Designing a nanobody against a Paenibacillus immunity protein

The site on this target, an Immunity protein 63 domain-containing protein from Paenibacillus, posed a problem of mixed chemistry. Hydrophobic side chains on its helices and a neighbouring loop lay among acidic and basic ones, so a binder had to cover greasy surface without leaving charges stranded. All structures and outcomes described here were computational predictions, untested by experiment.

Target sequence, possibly one domain of the protein: MIYHANQIIEKITTLLQKTTIYDQQHHMKWVRAPFFDQEPFELSPYVQITDEGYVLQMYERNVQMLNKLTTDVDDVVYWILEDTIQLILHTDRLQRQQDSSYTARDEISIEEQANQAFSEIGGIYEQWHHQHRRSTLETP

Starting nanobody: QVQLQESGGGLVQAGGSLRLSCAASGSSYRIQFMGWYRQAPGKQREFVAISGLYEDFYAGSVKGRFTISRDNAKNTVYLQMNSLEPEDTAVYYCNVATPGKEYWGQGTQVTVSA

Residues are numbered sequentially along each chain, not by an antibody scheme. The starting nanobody was the first lead, and each variant was made from, and compared with, the current lead.

Pro99→Glu, in CDR3, scored about level with the starting design. Proline had rested against target Arg134, whereas glutamate gave up that contact and sat near the like charge of target Glu138. The substitution was not kept.

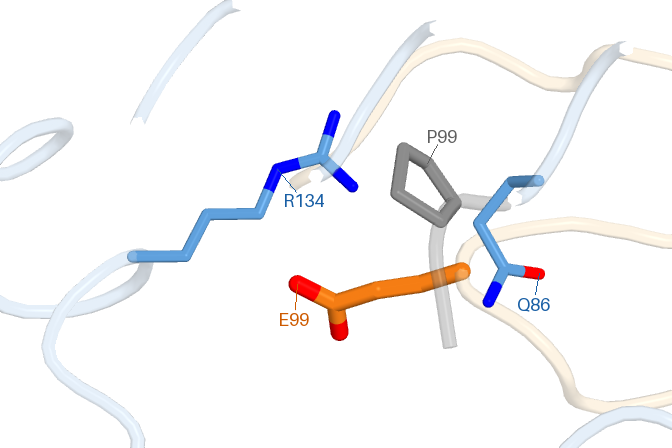
Pro99→Glu near target Gln86 and Arg134, with the old side chain gray, the new one orange and target residues blue. The close-ups each come from a single predicted structure, whose polar contacts are dashed; the text counts only contacts that most of the models share.

Pro99→Arg was predicted to boost binding. Arginine formed salt bridges with target Asp83 and Glu138, hydrogen-bonded to the Leu43 backbone and lay against Phe41, Leu43 and Pro45. The pose shifted, costing binder Arg30 its bridge to Asp83 but bringing CDR1 into new contact with target Glu42 and Asn62. Pairing with the acids probably outweighed repulsion from nearby Arg134. This became the current lead.

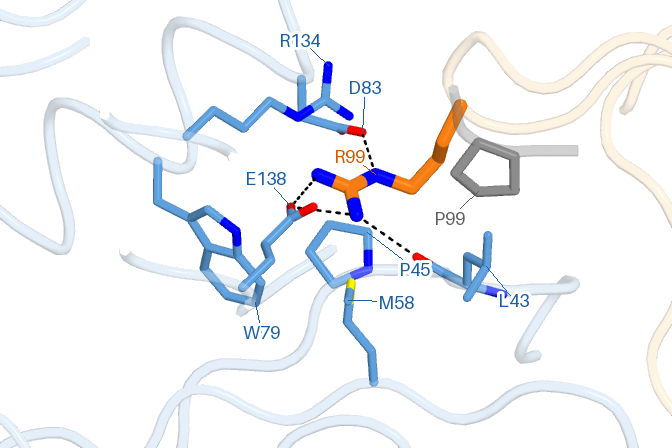
Pro99→Arg among target Leu43, Asp83, Arg134 and Glu138, with the old binder overlaid on the new pose.

Asp56→Glu, in CDR2, made no appreciable difference. Both acids only grazed target Gln98, so the extra length apparently had little to reach. Asp56 stayed.

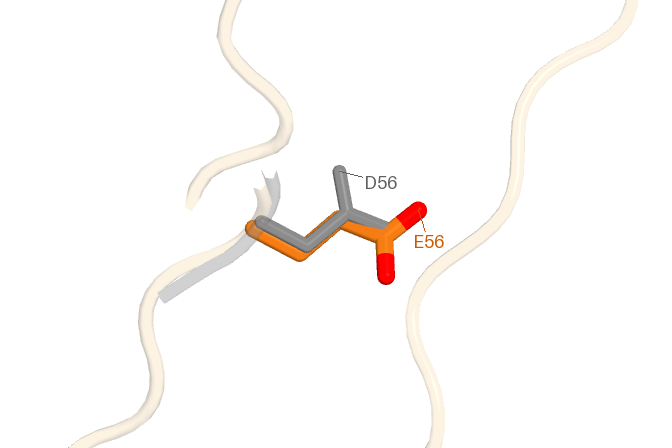
Asp56→Glu, with no target residue near enough to draw.

Tyr54→Phe, also in CDR2, scored below the current lead and was dropped. Tyrosine had lain against target Lys29 and Trp30, but phenylalanine kept only Trp30, and binder Arg99 lost touch with target Phe41. The hydroxyl may have supplied useful reach or polarity beside the lysine.

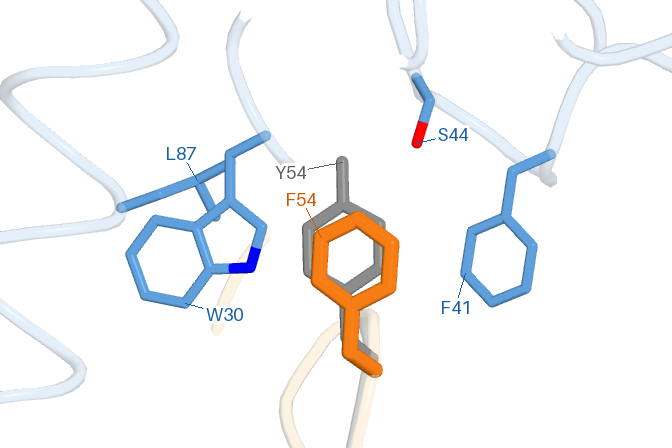
Tyr54→Phe near target Trp30, Phe41 and Leu87, with the old binder overlaid on the new pose.

Ser27→Tyr, in CDR1, was predicted to be helpful and gave a new lead. Serine's hydrogen bond to target Glu42 disappeared, but the ring lay against both Glu42 and Arg61. Next door, binder Ser28 settled against Arg61 and Asn62, and binder Tyr29 took over a hydrogen bond to Asn62. Charged side chains have nonpolar stems, and covering these was plausibly worth more than the serine's bond.

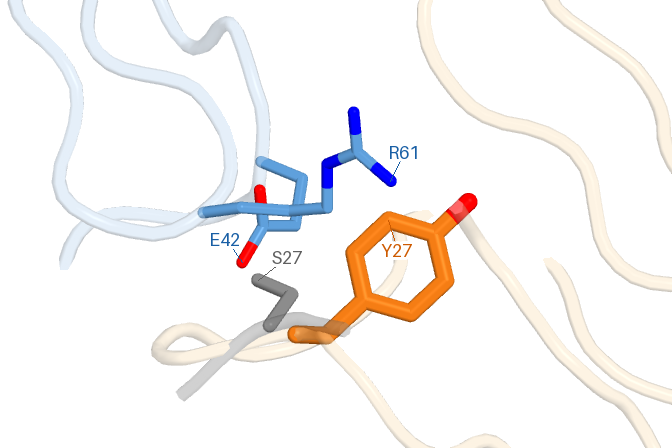
Ser27→Tyr beside target Glu42 and Arg61.

Gln32→Tyr, further along CDR1, was predicted to diminish binding. Glutamine had touched target Phe41, whereas tyrosine hydrogen-bonded to Asp83 and Arg134 and met Gln86 and Leu87. However, the pose moved, and binder Tyr27 and Ser28 lost contacts with target Glu42. The new bonds seemingly did not repay that disturbance, and Gln32 was retained.

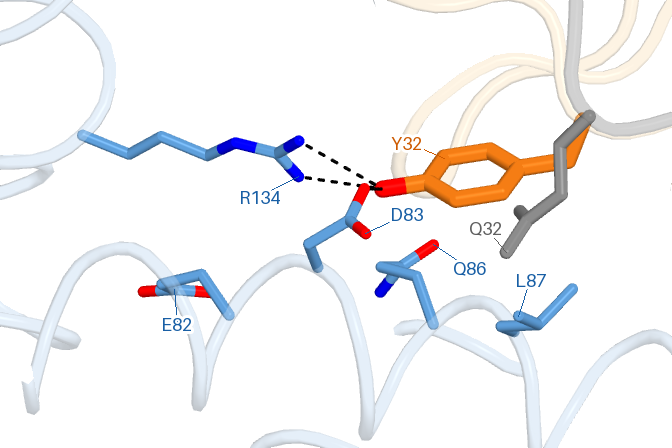
Gln32→Tyr near target Asp83, Gln86, Leu87 and Arg134, with the old binder overlaid on the new pose.

Phe57→Val + Arg99→Lys scored far below the current lead and was discarded. No reliable pose emerged, so there were no new contacts to read. In the lead, Phe57 of CDR2 covered target Thr91, Leu94, Gln95 and Gln98, while Arg99 bridged Asp83 and Glu138. Valine covers less surface and lysine offers fewer hydrogen-bond donors, so either could have been responsible.

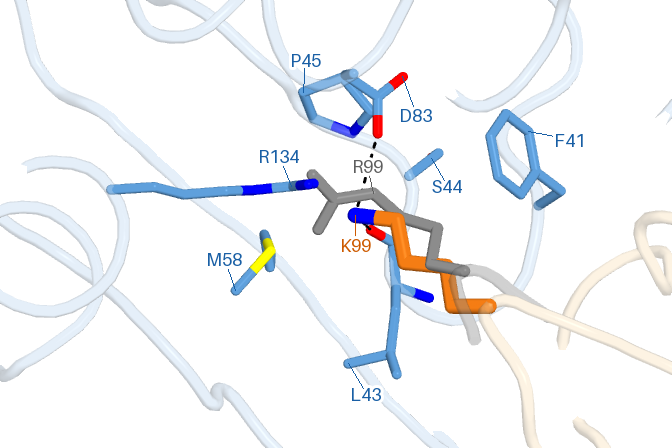
Arg99→Lys with target Phe41, Leu43, Asp83 and Arg134.

Tyr54→Trp + Tyr103→Met scored above the current lead, and both were carried forward. Tryptophan kept target Lys29 and Trp30 and added Phe41 and Leu87, although binder Phe57 slipped off Gln98. In CDR3, Tyr103 had only brushed target Glu60, and methionine made no consistent contact. The broad indole on a largely hydrophobic patch was the likelier cause, but it was not tested alone.

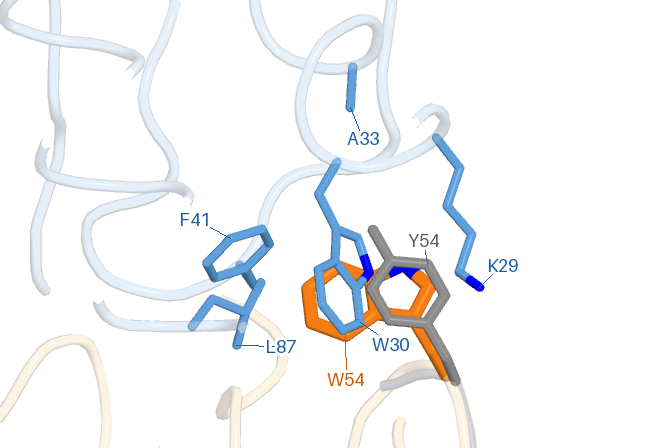
Tyr54→Trp among target Lys29, Trp30, Phe41 and Leu87.

With Ser28→Tyr + Tyr58→Pro, predicted binding improved, and the pair entered the lead. Tyr28 preserved serine's backbone hydrogen bond to target Glu42 and its packing on Arg61 and Asn62, though not its bond to the Asn62 backbone. In CDR2, Pro58 lost tyrosine's backbone bond to target Gln98, but binder Phe47 and Phe57 closed onto that residue and binder Gly60 bonded to it, backbone to backbone. Better seating around Gln98 may explain the gain, which could not be assigned to either substitution.

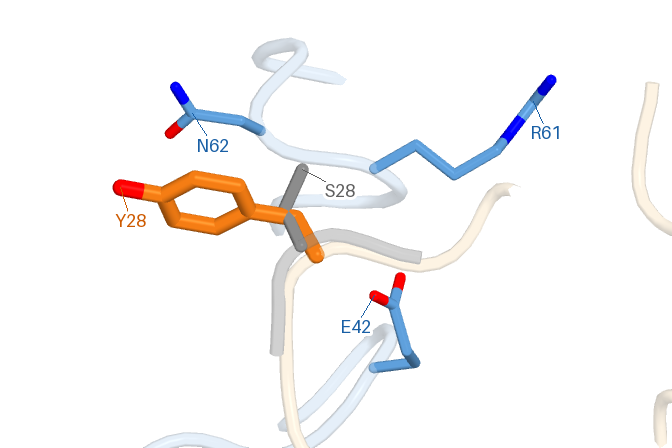
Ser28→Tyr beside target Glu42, Arg61 and Asn62.

Tyr29→Leu, in CDR1, was predicted to be harmless but no improvement, and was not adopted. Leucine retained the packing on target Pro40, Phe41 and Glu42 and the backbone bond to Glu42, while losing Tyr59 and Asn62. Those outer contacts were either dispensable or offset as binder Tyr27 gained contact with target Glu60 and Arg61.

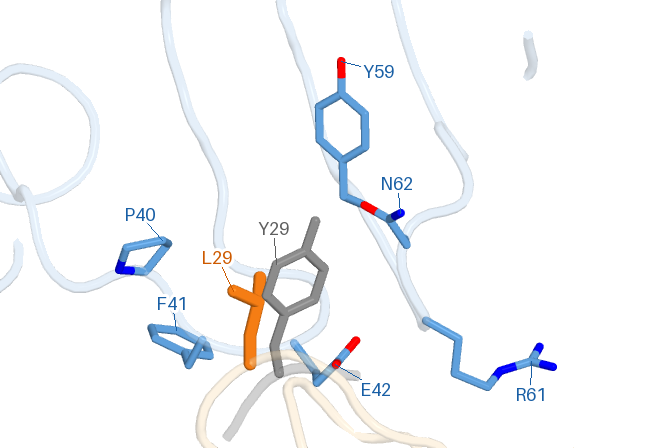
Tyr29→Leu near target Pro40, Phe41, Glu42, Tyr59 and Asn62.

Trp54→Met + Phe57→Ser was predicted to be very harmful. Methionine held only target Trp30, giving up Lys29, Phe41 and Leu87, and serine left Thr91, Leu94 and Gln95, just skimming Gln98. Binder Phe33 and Phe47 also lost contacts. Removing two rings probably stripped away too much hydrophobic packing, though their shares were unknown. Both aromatics stayed.

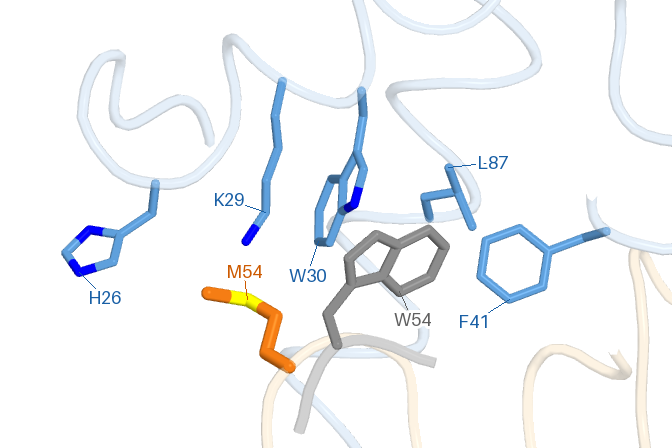
Trp54→Met near target Lys29, Trp30, Phe41 and Leu87.

Gln32→Phe + Pro58→Tyr fell far below the current lead and was set aside. Phenylalanine added target Leu87 to glutamine's Phe41 contact, and Tyr58 restored its backbone bond to Gln98. Meanwhile binder Phe33 lost Leu87 and binder Tyr29 lost Asn62. This variant alone could not show which substitution was costly.

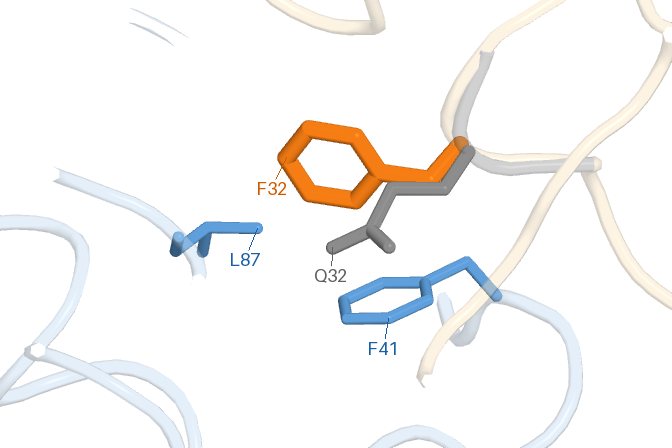
Gln32→Phe, made alongside Pro58→Tyr, beside target Phe41 and Leu87.

Gln32→Phe by itself also scored far below the lead, so the change at binder position 58 was not needed for a large loss. Again the new ring touched target Phe41 and Leu87 while binder Phe33 came off Leu87. It may have displaced its neighbour rather than filling empty space, and it was rejected.

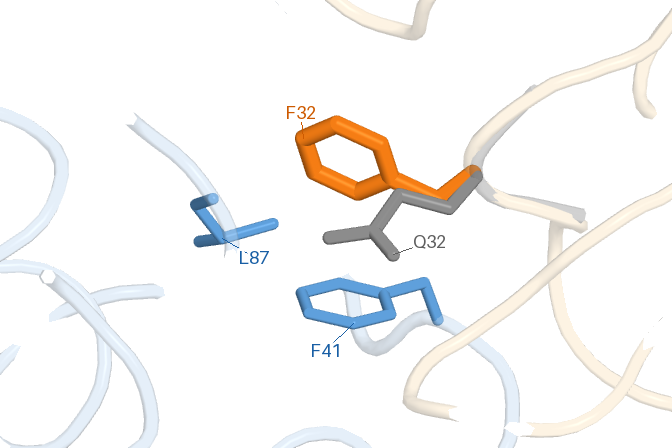
Gln32→Phe alone, beside target Phe41 and Leu87.

Gly26→Ser + Arg30→Gln, both in CDR1, left predicted binding essentially unchanged. Serine, like glycine, scarcely reached target Arg61. Glutamine exchanged arginine's salt bridge with target Glu39 for a hydrogen bond and lost its other side-chain contacts with Glu39, Pro40 and Phe41, but the backbone bond to Glu42 survived. The positive charge thus appeared nonessential, although new contacts between binder Tyr27 and target Glu60 may have compensated. Neither substitution was kept.

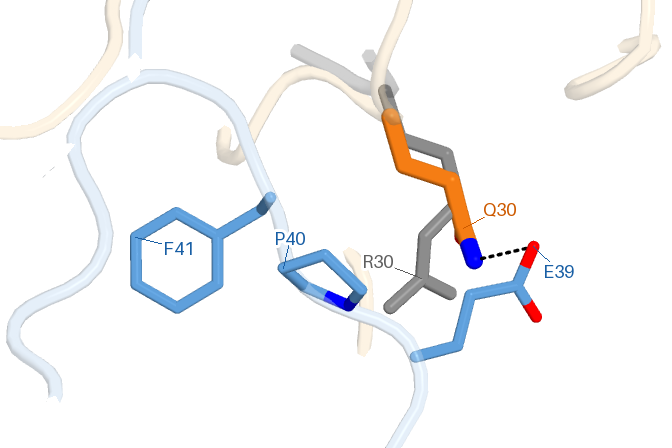
Arg30→Gln near target Glu39, Pro40 and Phe41.

Gln32→Ile was predicted to be harmful, and glutamine remained. Isoleucine touched target Phe41 just as glutamine had, but binder Phe33 lost target His90. The contacts explained this only partly. Since tyrosine, phenylalanine and isoleucine all fared worse, the position may suit a flexible, polar side chain that leaves its neighbours undisturbed.

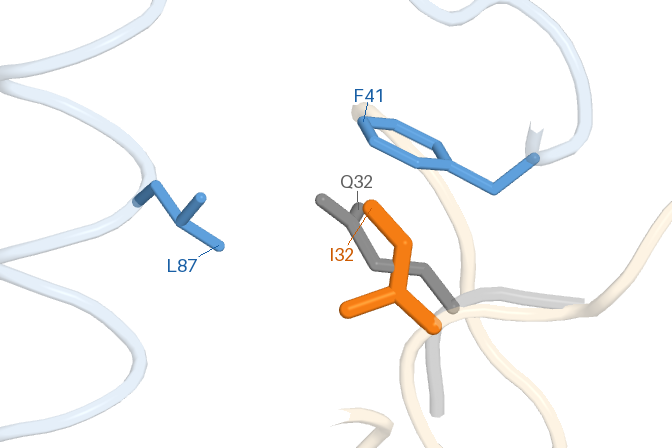
Gln32→Ile beside target Phe41 and Leu87.

Tyr28→Leu + Tyr29→Leu scored on a par with the current lead, which stayed in place. Leu28 reproduced tyrosine's contacts with target Arg61 and Asn62, Leu29 again gave up Tyr59 and Asn62, and both kept their backbone bonds to Glu42. Main-chain bonding and moderate bulk seemed sufficient here, without aromatic rings.

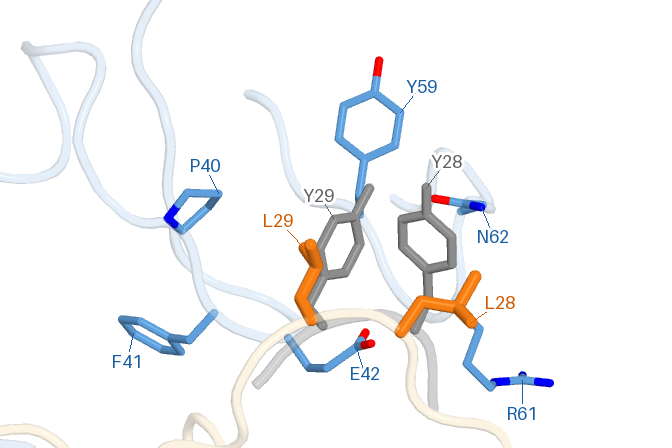
Tyr28→Leu + Tyr29→Leu near target Pro40, Phe41, Glu42, Arg61 and Asn62.

Tyr27→Leu + Arg30→Tyr was predicted to diminish binding sharply and was not retained. The complex could not be modelled with confidence. The pair removed the ring on target Glu42 and put a rigid aromatic where arginine had bonded to Glu39 and Pro40. Because glutamine had been tolerated at binder position 30, lost charge alone was an unlikely explanation, but the two effects could not be separated.

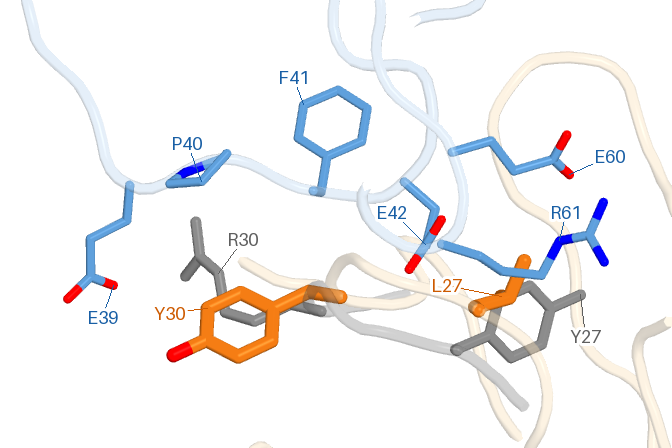
Tyr27→Leu + Arg30→Tyr near target Glu39, Pro40, Glu42 and Arg61, with the variant overlaid on the earlier design's pose.

Tyr27→Arg scored below the current lead and was dropped. Tyrosine had rested on target Glu42, whereas arginine hardly reached Glu42 or Arg61 and formed no salt bridge. Binder Tyr28 also lost its backbone bond to Glu42 and its contact with Asn62. A neutral ring apparently suited this spot between opposite charges better than a cation did.

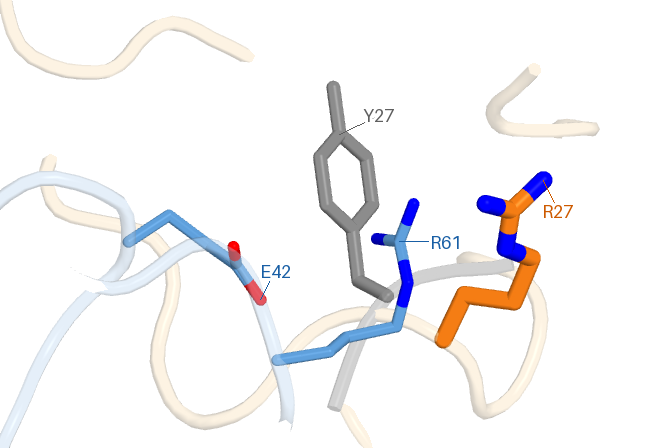
Tyr27→Arg beside target Glu42 and Arg61.

The best design overall carried Ser27→Tyr + Ser28→Tyr + Tyr54→Trp + Tyr58→Pro + Pro99→Arg + Tyr103→Met. It scored far above the starting nanobody, and its interface was predicted with confidence.

Final nanobody: QVQLQESGGGLVQAGGSLRLSCAASGYYYRIQFMGWYRQAPGKQREFVAISGLWEDFPAGSVKGRFTISRDNAKNTVYLQMNSLEPEDTAVYYCNVATRGKEMWGQGTQVTVSA

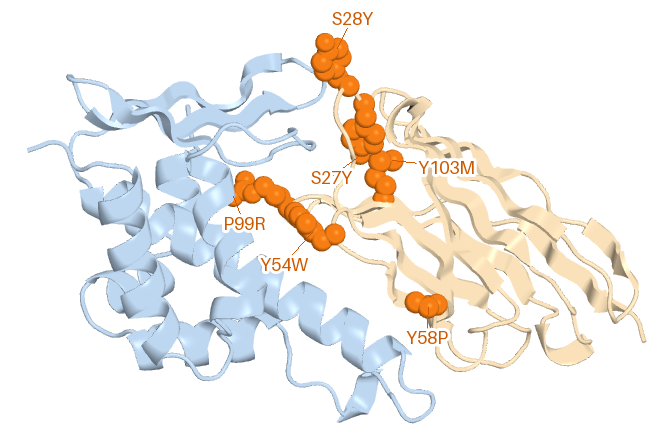
The whole final complex, with the target pale blue, the binder pale orange and side chains that differ from the start as orange spheres.

For this target, the predictions favor broad hydrophobic packing on the helices, backbone hydrogen bonds along the loop and a well-placed positive charge. Arginine at binder position 99 paired with target Asp83 and Glu138, where glutamate brought no gain. Position 54 favored a large aromatic with a polar group, with tryptophan spanning target Lys29, Trp30, Phe41 and Leu87 in the best design. Binder Phe33, Phe47, Ile50 and Phe57 covered the helix from target Leu87 to Gln98, and both variants that shrank Phe57 fared very badly, though each carried another substitution.

On the loop, the predictions favor tyrosine at binder position 27 and intact backbone bonds from positions 28 to 30 to target Glu42, with leucine acceptable at 28 and 29 and glutamine at 30. They argue against phenylalanine at binder position 54, arginine at 27, and replacing Gln32 with an aromatic or branched hydrophobic side chain, even one that makes extra contacts of its own.